How does a small binder grip a surface that mixes oily side chains with charges and backbone groups? Nonpolar patches reward a close fit, while any polar group that loses its water needs a new partner. That is the problem on this target, a cytoplasmic chaperone of the TorD family from Alteromonadales.

The target sequence: MKQINNQDMYVAALRVLHNQFYHSPTSARLKELEQSGLLDTWPTLGSARVLNQAIIEISHSLQRDELKEVEMDYYRLFVGPGPVLAYPWGSVYTERENLVCGESTWAFQKFCRAHGVDLQPEQTGPTDHFGLMLAILAALLEQGNDQGINELLQQHLMPWAPRMLELVCQHAATDHYRGFAKLTAQLLDCLVNERALLISQKVLYF

The starting nanobody: QVQLVESGGGLVQAGGSLRLSCAASGSLLSYDSVGWYRQAPGKQRELVAAIINDLFINYADSVKGRFTLSRDNAKNTVYLQMNSLKPEDTAVYYCNVKGTQSYWGQGTQVTVSS

Computed backbone of the complex, before any changes:
């Protein structure tokens, strides 16, 4: 059995996943994903069956879907205009009125300052973005900051991330985002399980 | 295939300041991480500060509040302003960029005397 606690493996995967959720797709980025061999070398985290199915889905989308279709799916899922299907901001799930930039957002900013993460909200928009949290997780893993990793997963990410990823799987129009949601869920579950973390229970409002 | 050239290292008394520069041969915007690491004799190389995905700066606990990372994209240069230097900051400082591959500069010595 391959060791699944390899820090470098998680960091590399999280950089790819950050990119998929934080940035709309471009032709250059999709070609790089197809040509780089990244999907062929994806870490064996969690269920091999689920991972293989997700990789097949993404590979099929890269070969069959036009950029515009993947881009439209990104906007439908995460941006708008109109009702967003899988809001990428934690406060939408954890705040009673589905607020962007609520009290949970401020708690996350405080967490970041405590762990040496200097956020630029004017540059990033709402700081509790799923994709941004994946990049911060990768930085904390690379740093070996176990307290920061555990707190991020337990308090700020995992209370709502499984719900967001479920909505992506449910509503994605392309296998591109459906597949990446599955890869992300497997990776996050493996980190939580390896660290024996208890996730804070929160009532979700979305 | 980016080339990284560090400058600004040297000898300084405790409490003093130094500014390190790293000039890159190409755009720094194409990398997931741009910043500085350091290695003291007999120790492992450790993060000092890095700009992550152009979205945030990650500082080591030992330097936050004292060191400031900045970048000039027009000059493809990243800077490390080091204030309130301590003897424990003595190390070789390496410029680093990370993307698909990781690239390192040659290193510049910083020595903080008591």
């Amino acid at each position: 059995m391959k060791q699944i606690n390899n820090q470098d493996m998680y960091v590399a995967a999280l950089r790819v996943l950050h990119n998929q959720f934080y940035h709309s797709p471009t032709s250059a980025r999709l070609k790089e994903l197809e040509q780089s061999g990244l999907l062929d070398t994806w870490p064996t985290l969690g269920s091999a069956r689920v991972l293989n199915q997700a990789i097949i889905e993404i590979s099929h989308s890269l070969q069959r879907d036009e950029l515009k279709e993947v881009e439209m799916d990104y906007y439908r899922l995460f941006v708008g205009p109109g009702p967003v299907l899988a809001y990428p901001w934690g406060s939408v799930y954890t705040e009673r009125e589905n607020l962007v930039c609520g009290e949970s957002t401020w708690a996350f900013q405080k967490f970041c300052r405590a762990h040496g993460v200097d956020l630029q909200p004017e540059q990033t928009g709402p700081t509790d973005h799923f994709g941004l949290m994946l990049a911060i997780l990768a930085a904390l893993l690379e740093q070996g900051n176990d307290q920061g990793i555990n707190e991020l997963l337990q308090q700020h990410l995992m209370p709502w991330a499984p719900r967001m990823l479920e909505l992506v799987c449910q509503h994605a129009a392309t296998d591109h985002y459906r597949g990446f949601a599955k890869l992300t869920a497997q990776l996050l579950d493996c980190l939580v399980n390896e660290r024996a973390l208890l996730i804070s229970q929160k009532v979700l409002y979305f | 295939q980016v080339q990284l050239v560090e400058s600004g290292g040297g000898l300084v008394q405790a409490g003093g300041s130094l500014r390190l520069s790293c000039a890159a041969s190409g755009s720094l915007l194409s990398y997931d991480s741009v910043g500085w690491y350091r290695q003291a004799p007999g120790k492992q190389r450790e993060l000092v500060a890095a700009i992550i995905n152009d979205l945030f700066i990650n500082y080591a606990d030992s330097v936050k509040g004292r060191f400031t990372l900045s970048r000039d994209n027009a000059k493809n240069t990243v800077y490390l302003q080091m204030n309130s230097l301590k003897p424990e900051d003595t190390a070789v400082y390496y410029c680093n960029v990370k993307g698909t591959q990781s690239y390192w500069g040659q290193g510049t010595q910083v020595t903080v005397s008591s």

Structures and outcomes are computed rather than measured, each effect coming from a comparison of predicted interfaces. Numbering runs sequentially along each chain. Every trial mutates the running best nanobody, and its mutations carry forward only if it ranks higher.

## Trial 1

What does D54L/L55F/T100R do? Binder Asp54 grazes target Gln123, binder Leu55 rests against target Tyr22, Thr124 and Leu132, and binder Thr100 has no steady partner.

The result is a large predicted loss, with no reliable pose. Phenylalanine may crowd the leucine's space, but the three effects cannot be separated.

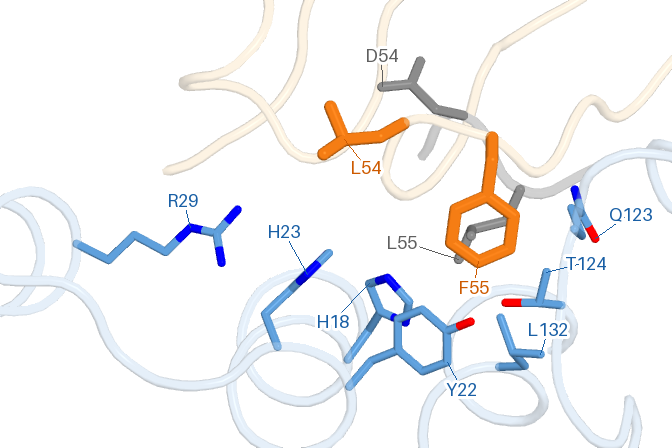
L55F and D54L near target Tyr22, Gln123 and Leu132, with old side chains gray, new ones orange and target residues blue. Only one of the repeated predictions is pictured each time, with dashes for its possible hydrogen bonds; the text goes by what most predictions agree on, which may be fewer bonds.

## Trial 2

Binder Asp32, in CDR1, just reaches target Arg15. What comes of lengthening it with D32E?

The variant ranks lower and cannot be placed confidently. The charge is unchanged, so length may matter, though this faint contact explains little.

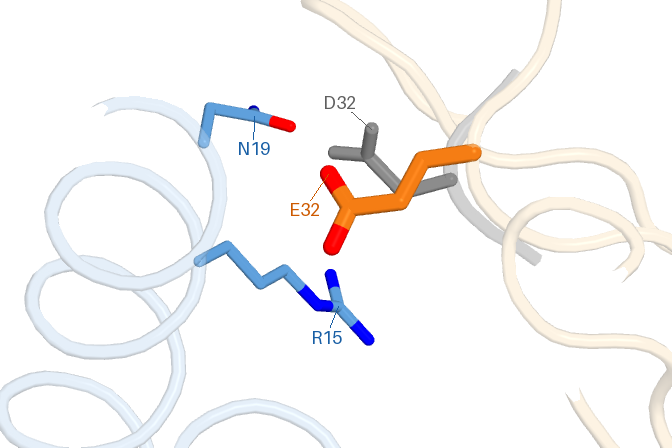
D32E beside target Arg15 and Asn19.

## Trial 3

How does L55P fare, replacing the CDR2 leucine that lies against target Tyr22, Thr124 and Leu132?

It comes out far behind in the prediction, without a settled pose. Proline offers less nonpolar reach, lacks a backbone NH and may distort the loop.

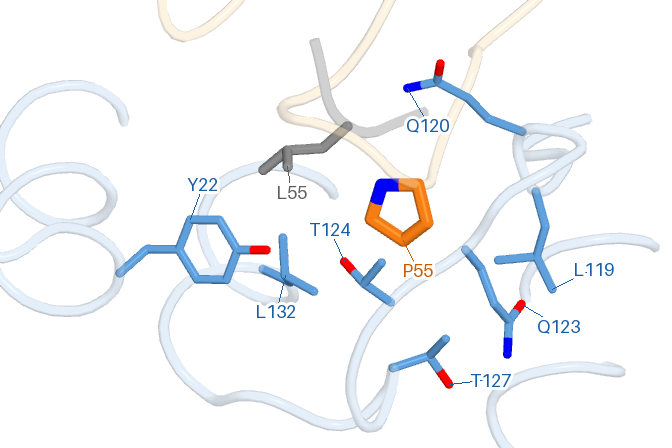
L55P among target Tyr22, Gln120, Thr124 and Leu132.

## Trial 4

What about D54Y/I57N/K98H? Binder Asp54 brushes target Gln123, binder Ile57 shares a backbone hydrogen bond with target Asp118, and binder Lys98 forms a salt bridge with target Glu142.

A large predicted loss follows, leaving the pose uncertain. Histidine, shorter and mostly neutral, is probably a poor substitute in the salt bridge, though any of the mutations could contribute.

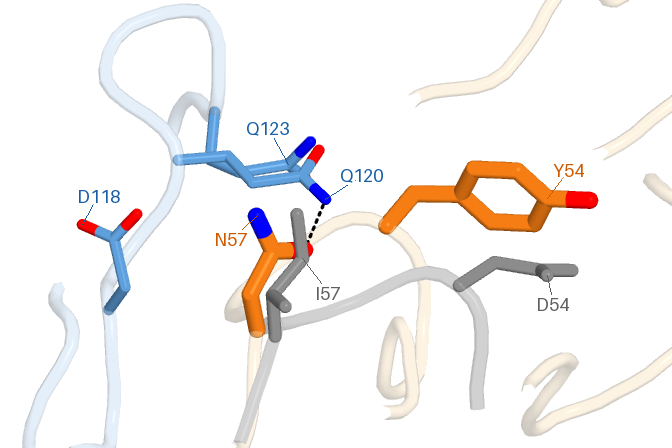
I57N and D54Y near target Asp118, Gln120 and Gln123.

## Trial 5

Binder Tyr59 leans on target Asp118 and bonds backbone to backbone with target Gly116. What follows from Y59V?

The design ranks lower, with no dependable placement. Valine retains the backbone groups, so the tyrosine ring may help hold this stretch of CDR2 against the target.

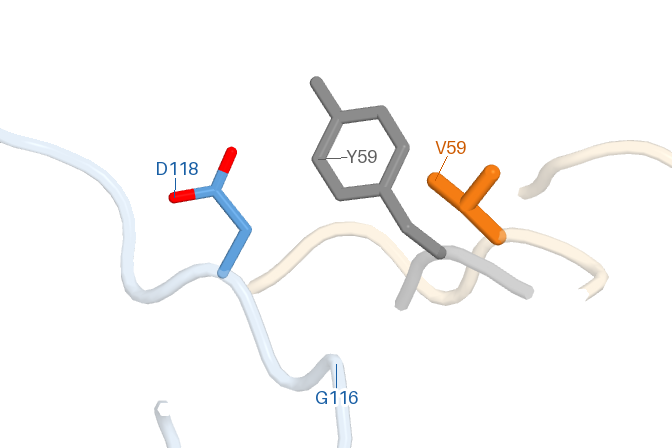
Y59V beside target Gly116 and Asp118.

## Trial 6

Does V34T matter, when binder Val34 in CDR1 has no lasting contact with the target?

It brings a predicted gain and becomes the running best. Thr34 has no steady partner either, but binder Tyr37 and Asn53 gain hydrogen bonds to target Glu142 and His18, respectively, and binder Leu55 trades target Thr124 for Gln123. The effect seems indirect, perhaps through how the loops sit.

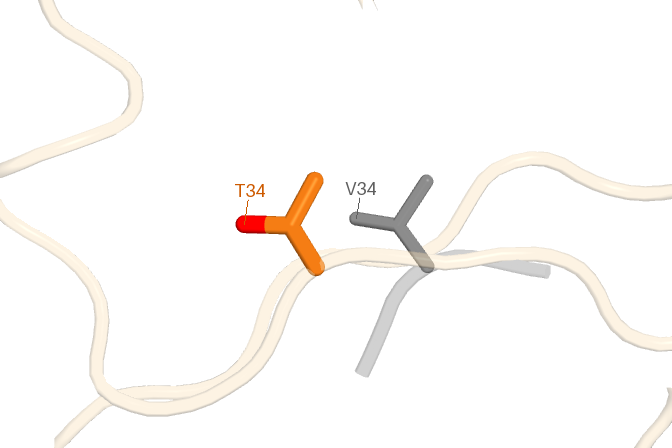
V34T, with no target residue close enough to draw.

## Trial 7

What happens with N53Y/L55D/F56H? Binder Asn53 bonds to target His18 and touches Tyr22 and Leu132. Binder Leu55 meets target Gln120, Gln123 and Leu132, while binder Phe56 nestles among target residues including Val117, Leu119 and Ile136.

The variant ranks far lower, and no clear pose emerges. Putting charged and polar groups into a nonpolar patch is a plausible cause.

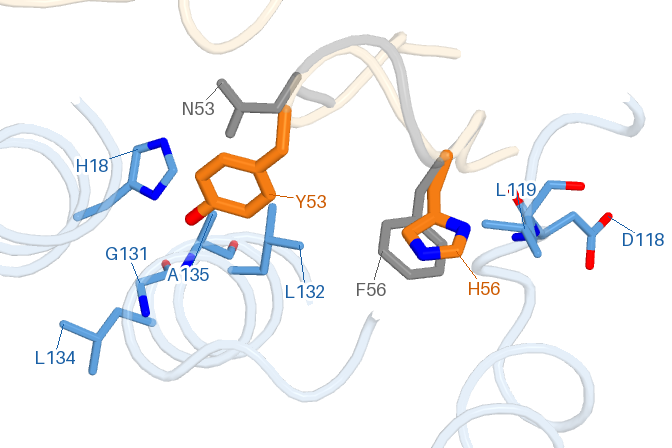
F56H and N53Y laid onto the earlier pose, near target His18, Leu119 and Leu132.

## Trial 8

How does S30T/N53L/F56L compare? Binder Ser30 skims target Arg29, binder Asn53 bonds to target His18, and binder Phe56 covers the patch around target Leu119 and Ile136.

The predicted loss is large, and the placement is unresolved. Leucine may fill the ring's space poorly, but this trial isolates no mutation.

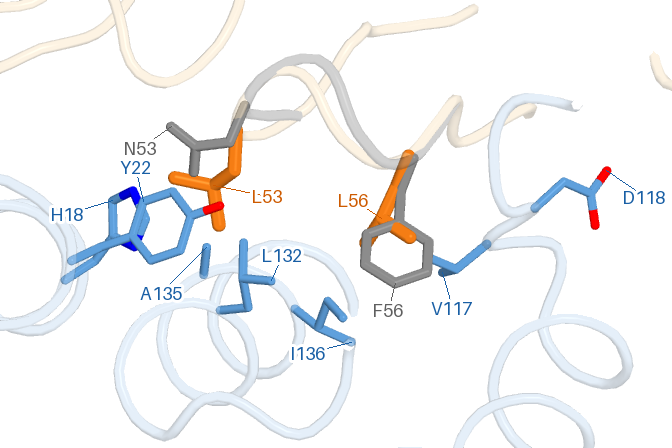
F56L and N53L laid onto the earlier pose, near target His18, Val117 and Ile136.

## Trial 9

What does S30E/I57H/T100N bring? Binder Ser30 grazes target Arg29, binder Ile57 pairs with the backbone of target Asp118 and touches Gln120, and binder Thr100 rests on target Glu32.

It falls far behind in the prediction, without a trustworthy pose. Histidine might disturb the backbone pairing, although the other mutations cloud that reading.

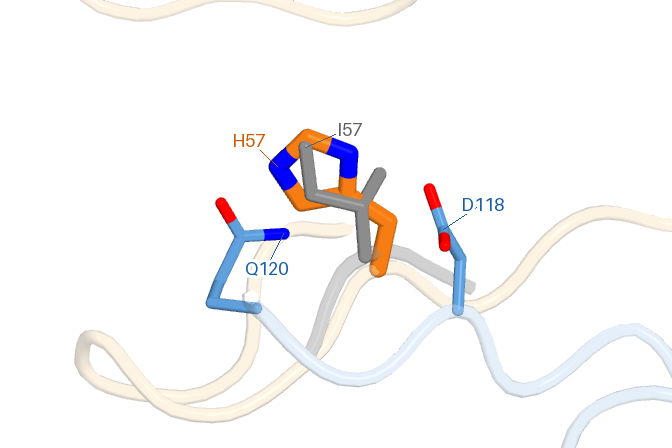
I57H beside target Asp118 and Gln120.

## Trial 10

Binder Asn53 hydrogen-bonds to target His18 and contacts target Tyr22 and Leu132. What if N53S shortens it?

This comes out ahead in the prediction and joins V34T in the running best. Ser53 keeps the His18 bond and Tyr22 contact, and binder Leu55 now reaches target Leu119. A smaller side chain may let the loop settle differently.

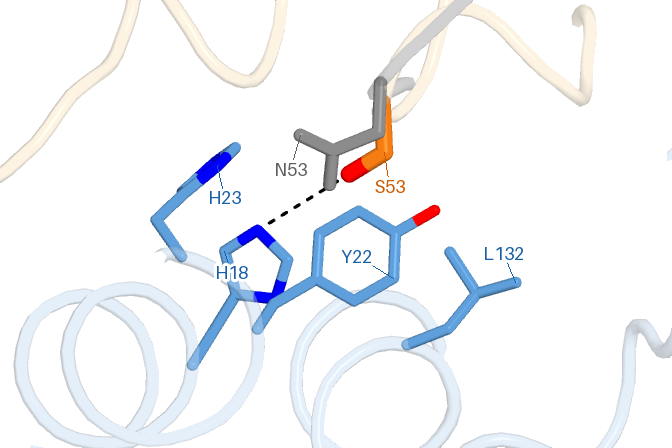
N53S near target His18, Tyr22 and Leu132.

## Trial 11

What is the effect of I57S, where the binder's isoleucine touches target Gln120 and bonds to the backbone of target Asp118?

It ranks far lower, with no convincing pose. Serine could make the same bond, but isoleucine's branched side chain probably favors the extended shape needed to pair with a strand.

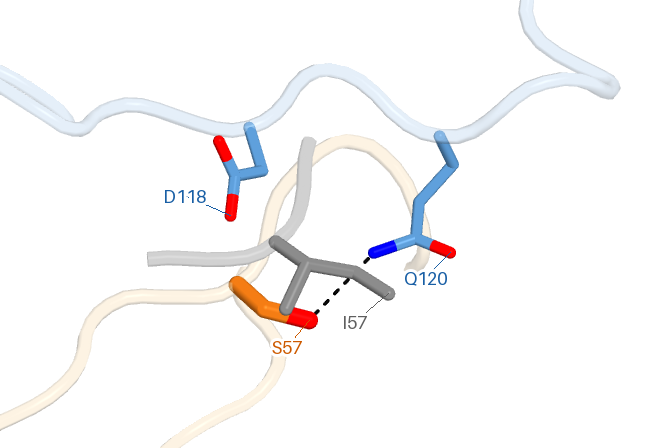
I57S beside target Asp118 and Gln120.

## Trial 12

And I57Q, which puts a longer polar residue at the same contact with target Asp118 and Gln120?

This is a predicted loss. Gln57 has no steady contact, and the pose shifts: binder Leu29 and Ser30 engage target Glu32, while binder Asp32 and Tyr37 lose their bonds to target His23 and Glu142. Isoleucine again appears to support the strand pairing.

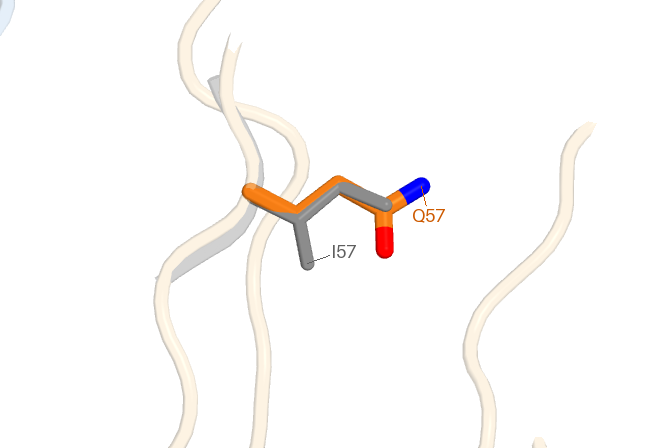
I57Q with the old binder laid onto the new pose and no target residue near enough to draw.

## Trial 13

In the running best, binder Asp32 touches target His18 and hydrogen-bonds to target His23. How does D32N play out?

It lands far behind in the prediction and has no assured pose. Asparagine is similar in size, which suggests that the carboxylate matters in this arrangement.

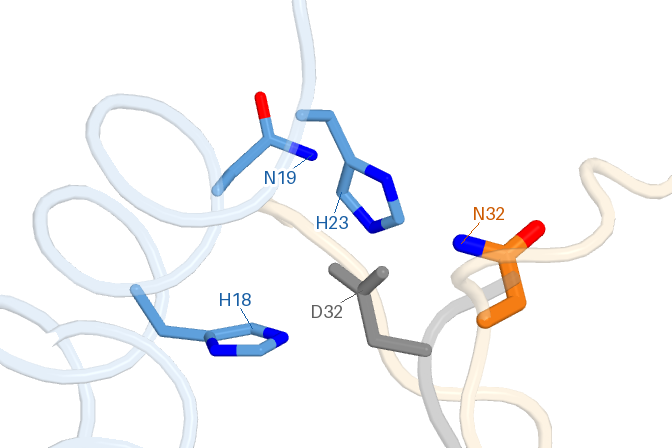
D32N laid onto the earlier pose, near target His18, Asn19 and His23.

## Trial 14

What results from S53L/N58L/T100S? Binder Ser53 bonds to target His18 and touches Tyr22, binder Asn58 lies against target Val117, and binder Thr100 brushes several target residues, including Arg15 and Glu32.

A large predicted gain makes this the running best. The pose shifts, with binder Leu53 against target His18 and binder Leu58 against target Ala139 and Gln143. Ser100 has no steady contact. Binder Leu55 picks up target Tyr22 and Thr124, and binder Phe56 adds target Ala135, while binder Asp32 and Tyr37 lose their hydrogen bonds. Broader nonpolar packing plausibly outweighs those bonds, though no single mutation can take the credit.

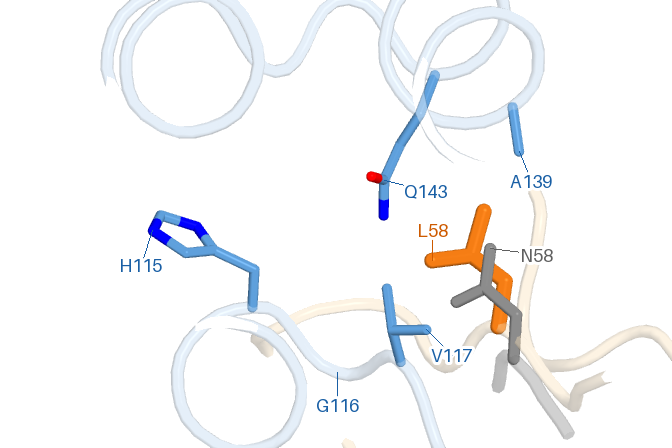
N58L near target Val117, Ala139 and Gln143.

## Trial 15

Binder Leu55 now contacts target Tyr22, Thr124 and Leu132 and shares a backbone bond with target Gln120. What does L55S do?

The variant ranks far lower. Ser55 only skims its neighbors, and binder Leu58 loses target Ala139, although binder Leu53 gains target Ala135. Serine is probably too small and polar to cover this surface.

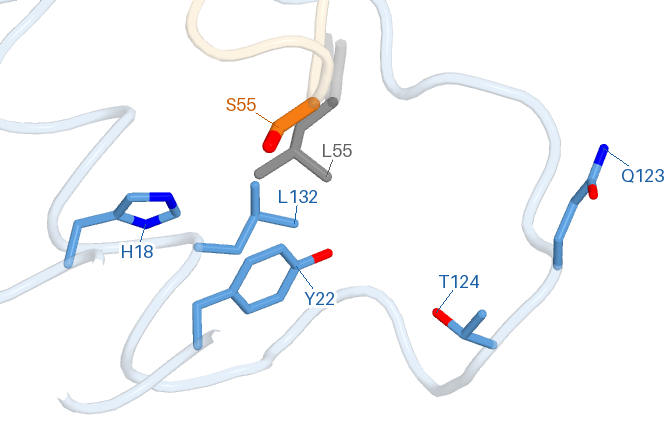
L55S among target Tyr22, Thr124 and Leu132.

## Trial 16

How does F56L fare alone, when binder Phe56 spans target Val117, Leu119, Leu132, Ala135, Ile136 and Ala139?

It gives a large predicted loss. Leu56 retains only Ala135 and Ile136. Binder Leu53 gains target Arg15, but binder Leu55 loses target Thr124 and binder Lys98 its salt bridge. The ring's breadth seems necessary to reach both strand and helix.

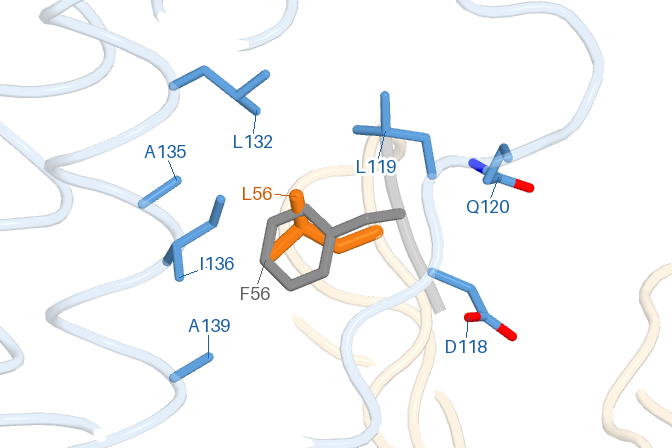
F56L among target Leu119, Ala135 and Ile136.

## Trial 17

What about F56S, in that same nonpolar patch between the target's strand and helix?

It also comes out far behind in the prediction, this time with no reliable pose. Serine presumably leaves the ring's space mostly empty.

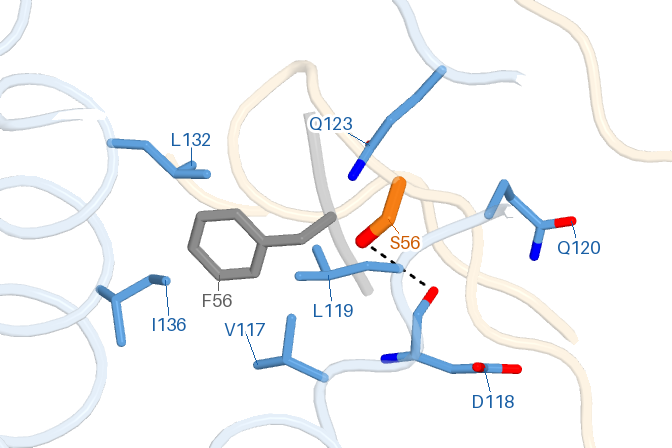
F56S near target Val117, Leu119, Leu132 and Ile136.

## Trial 18

Where does S33T/L53N/L58N lead? Binder Ser33 has no stable partner, binder Leu53 meets target His18, and binder Leu58 meets target Ala139 and Gln143.

The design ranks far lower and cannot be positioned with confidence. This fits a packing role for one or both leucines, though S33T may contribute.

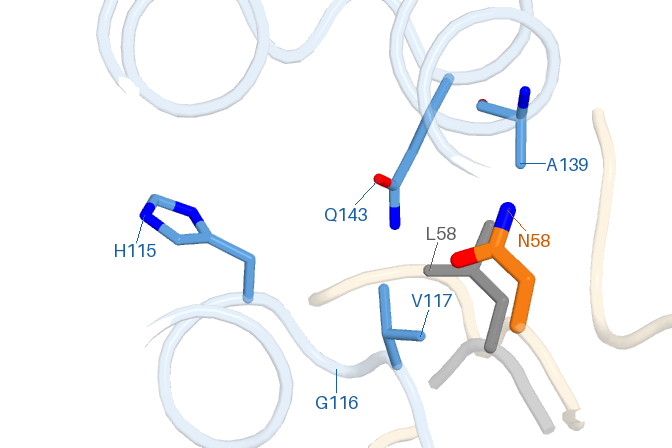
L58N near target Val117, Ala139 and Gln143.

## What does this target want from a binder?

The overall best comes from trial 14. It carries V34T/N53L/N58L/T100S relative to the start, ranks far higher, and has a confidently predicted interface.

Its sequence: QVQLVESGGGLVQAGGSLRLSCAASGSLLSYDSTGWYRQAPGKQRELVAAIILDLFILYADSVKGRFTLSRDNAKNTVYLQMNSLKPEDTAVYYCNVKGSQSYWGQGTQVTVSS

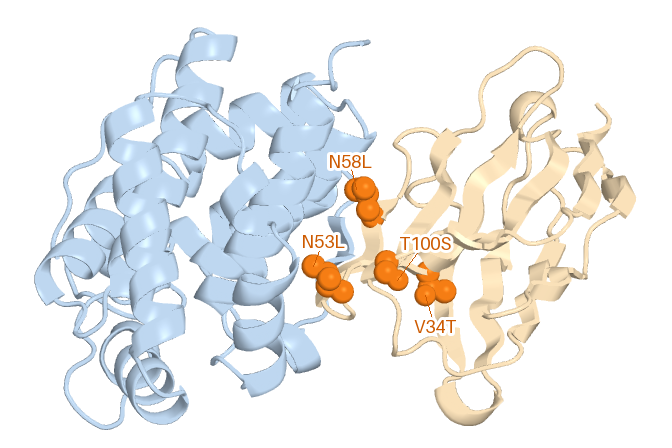
The final complex, with the target pale blue, the binder pale orange and side chains that differ from the start as orange spheres.

The predictions favor a largely nonpolar CDR2 that also pairs with the target's backbone. At its center, binder position 56 calls for a broad aromatic ring between target Leu119 and Ile136, and position 55 for a leucine against target Tyr22 and Leu132. Binder Leu53 and Leu58, favored as part of a joint change, extend the packing to target His18 and Ala139.

Binder Ile57 and Tyr59 make backbone bonds to target Asp118 and Gly116, apparently helped by their branched and aromatic side chains. Binder Lys64 bonds to the backbone of target Ala114, and binder Lys98 pairs with target Glu142, though neither is tested alone. In CDR1, the predictions prefer Thr34 to valine and, in the earlier poses, Asp32 to glutamate or asparagine.

They disfavor shrinking binder Phe56 or Tyr59, putting serine or proline at position 55, and replacing Ile57 with a polar residue.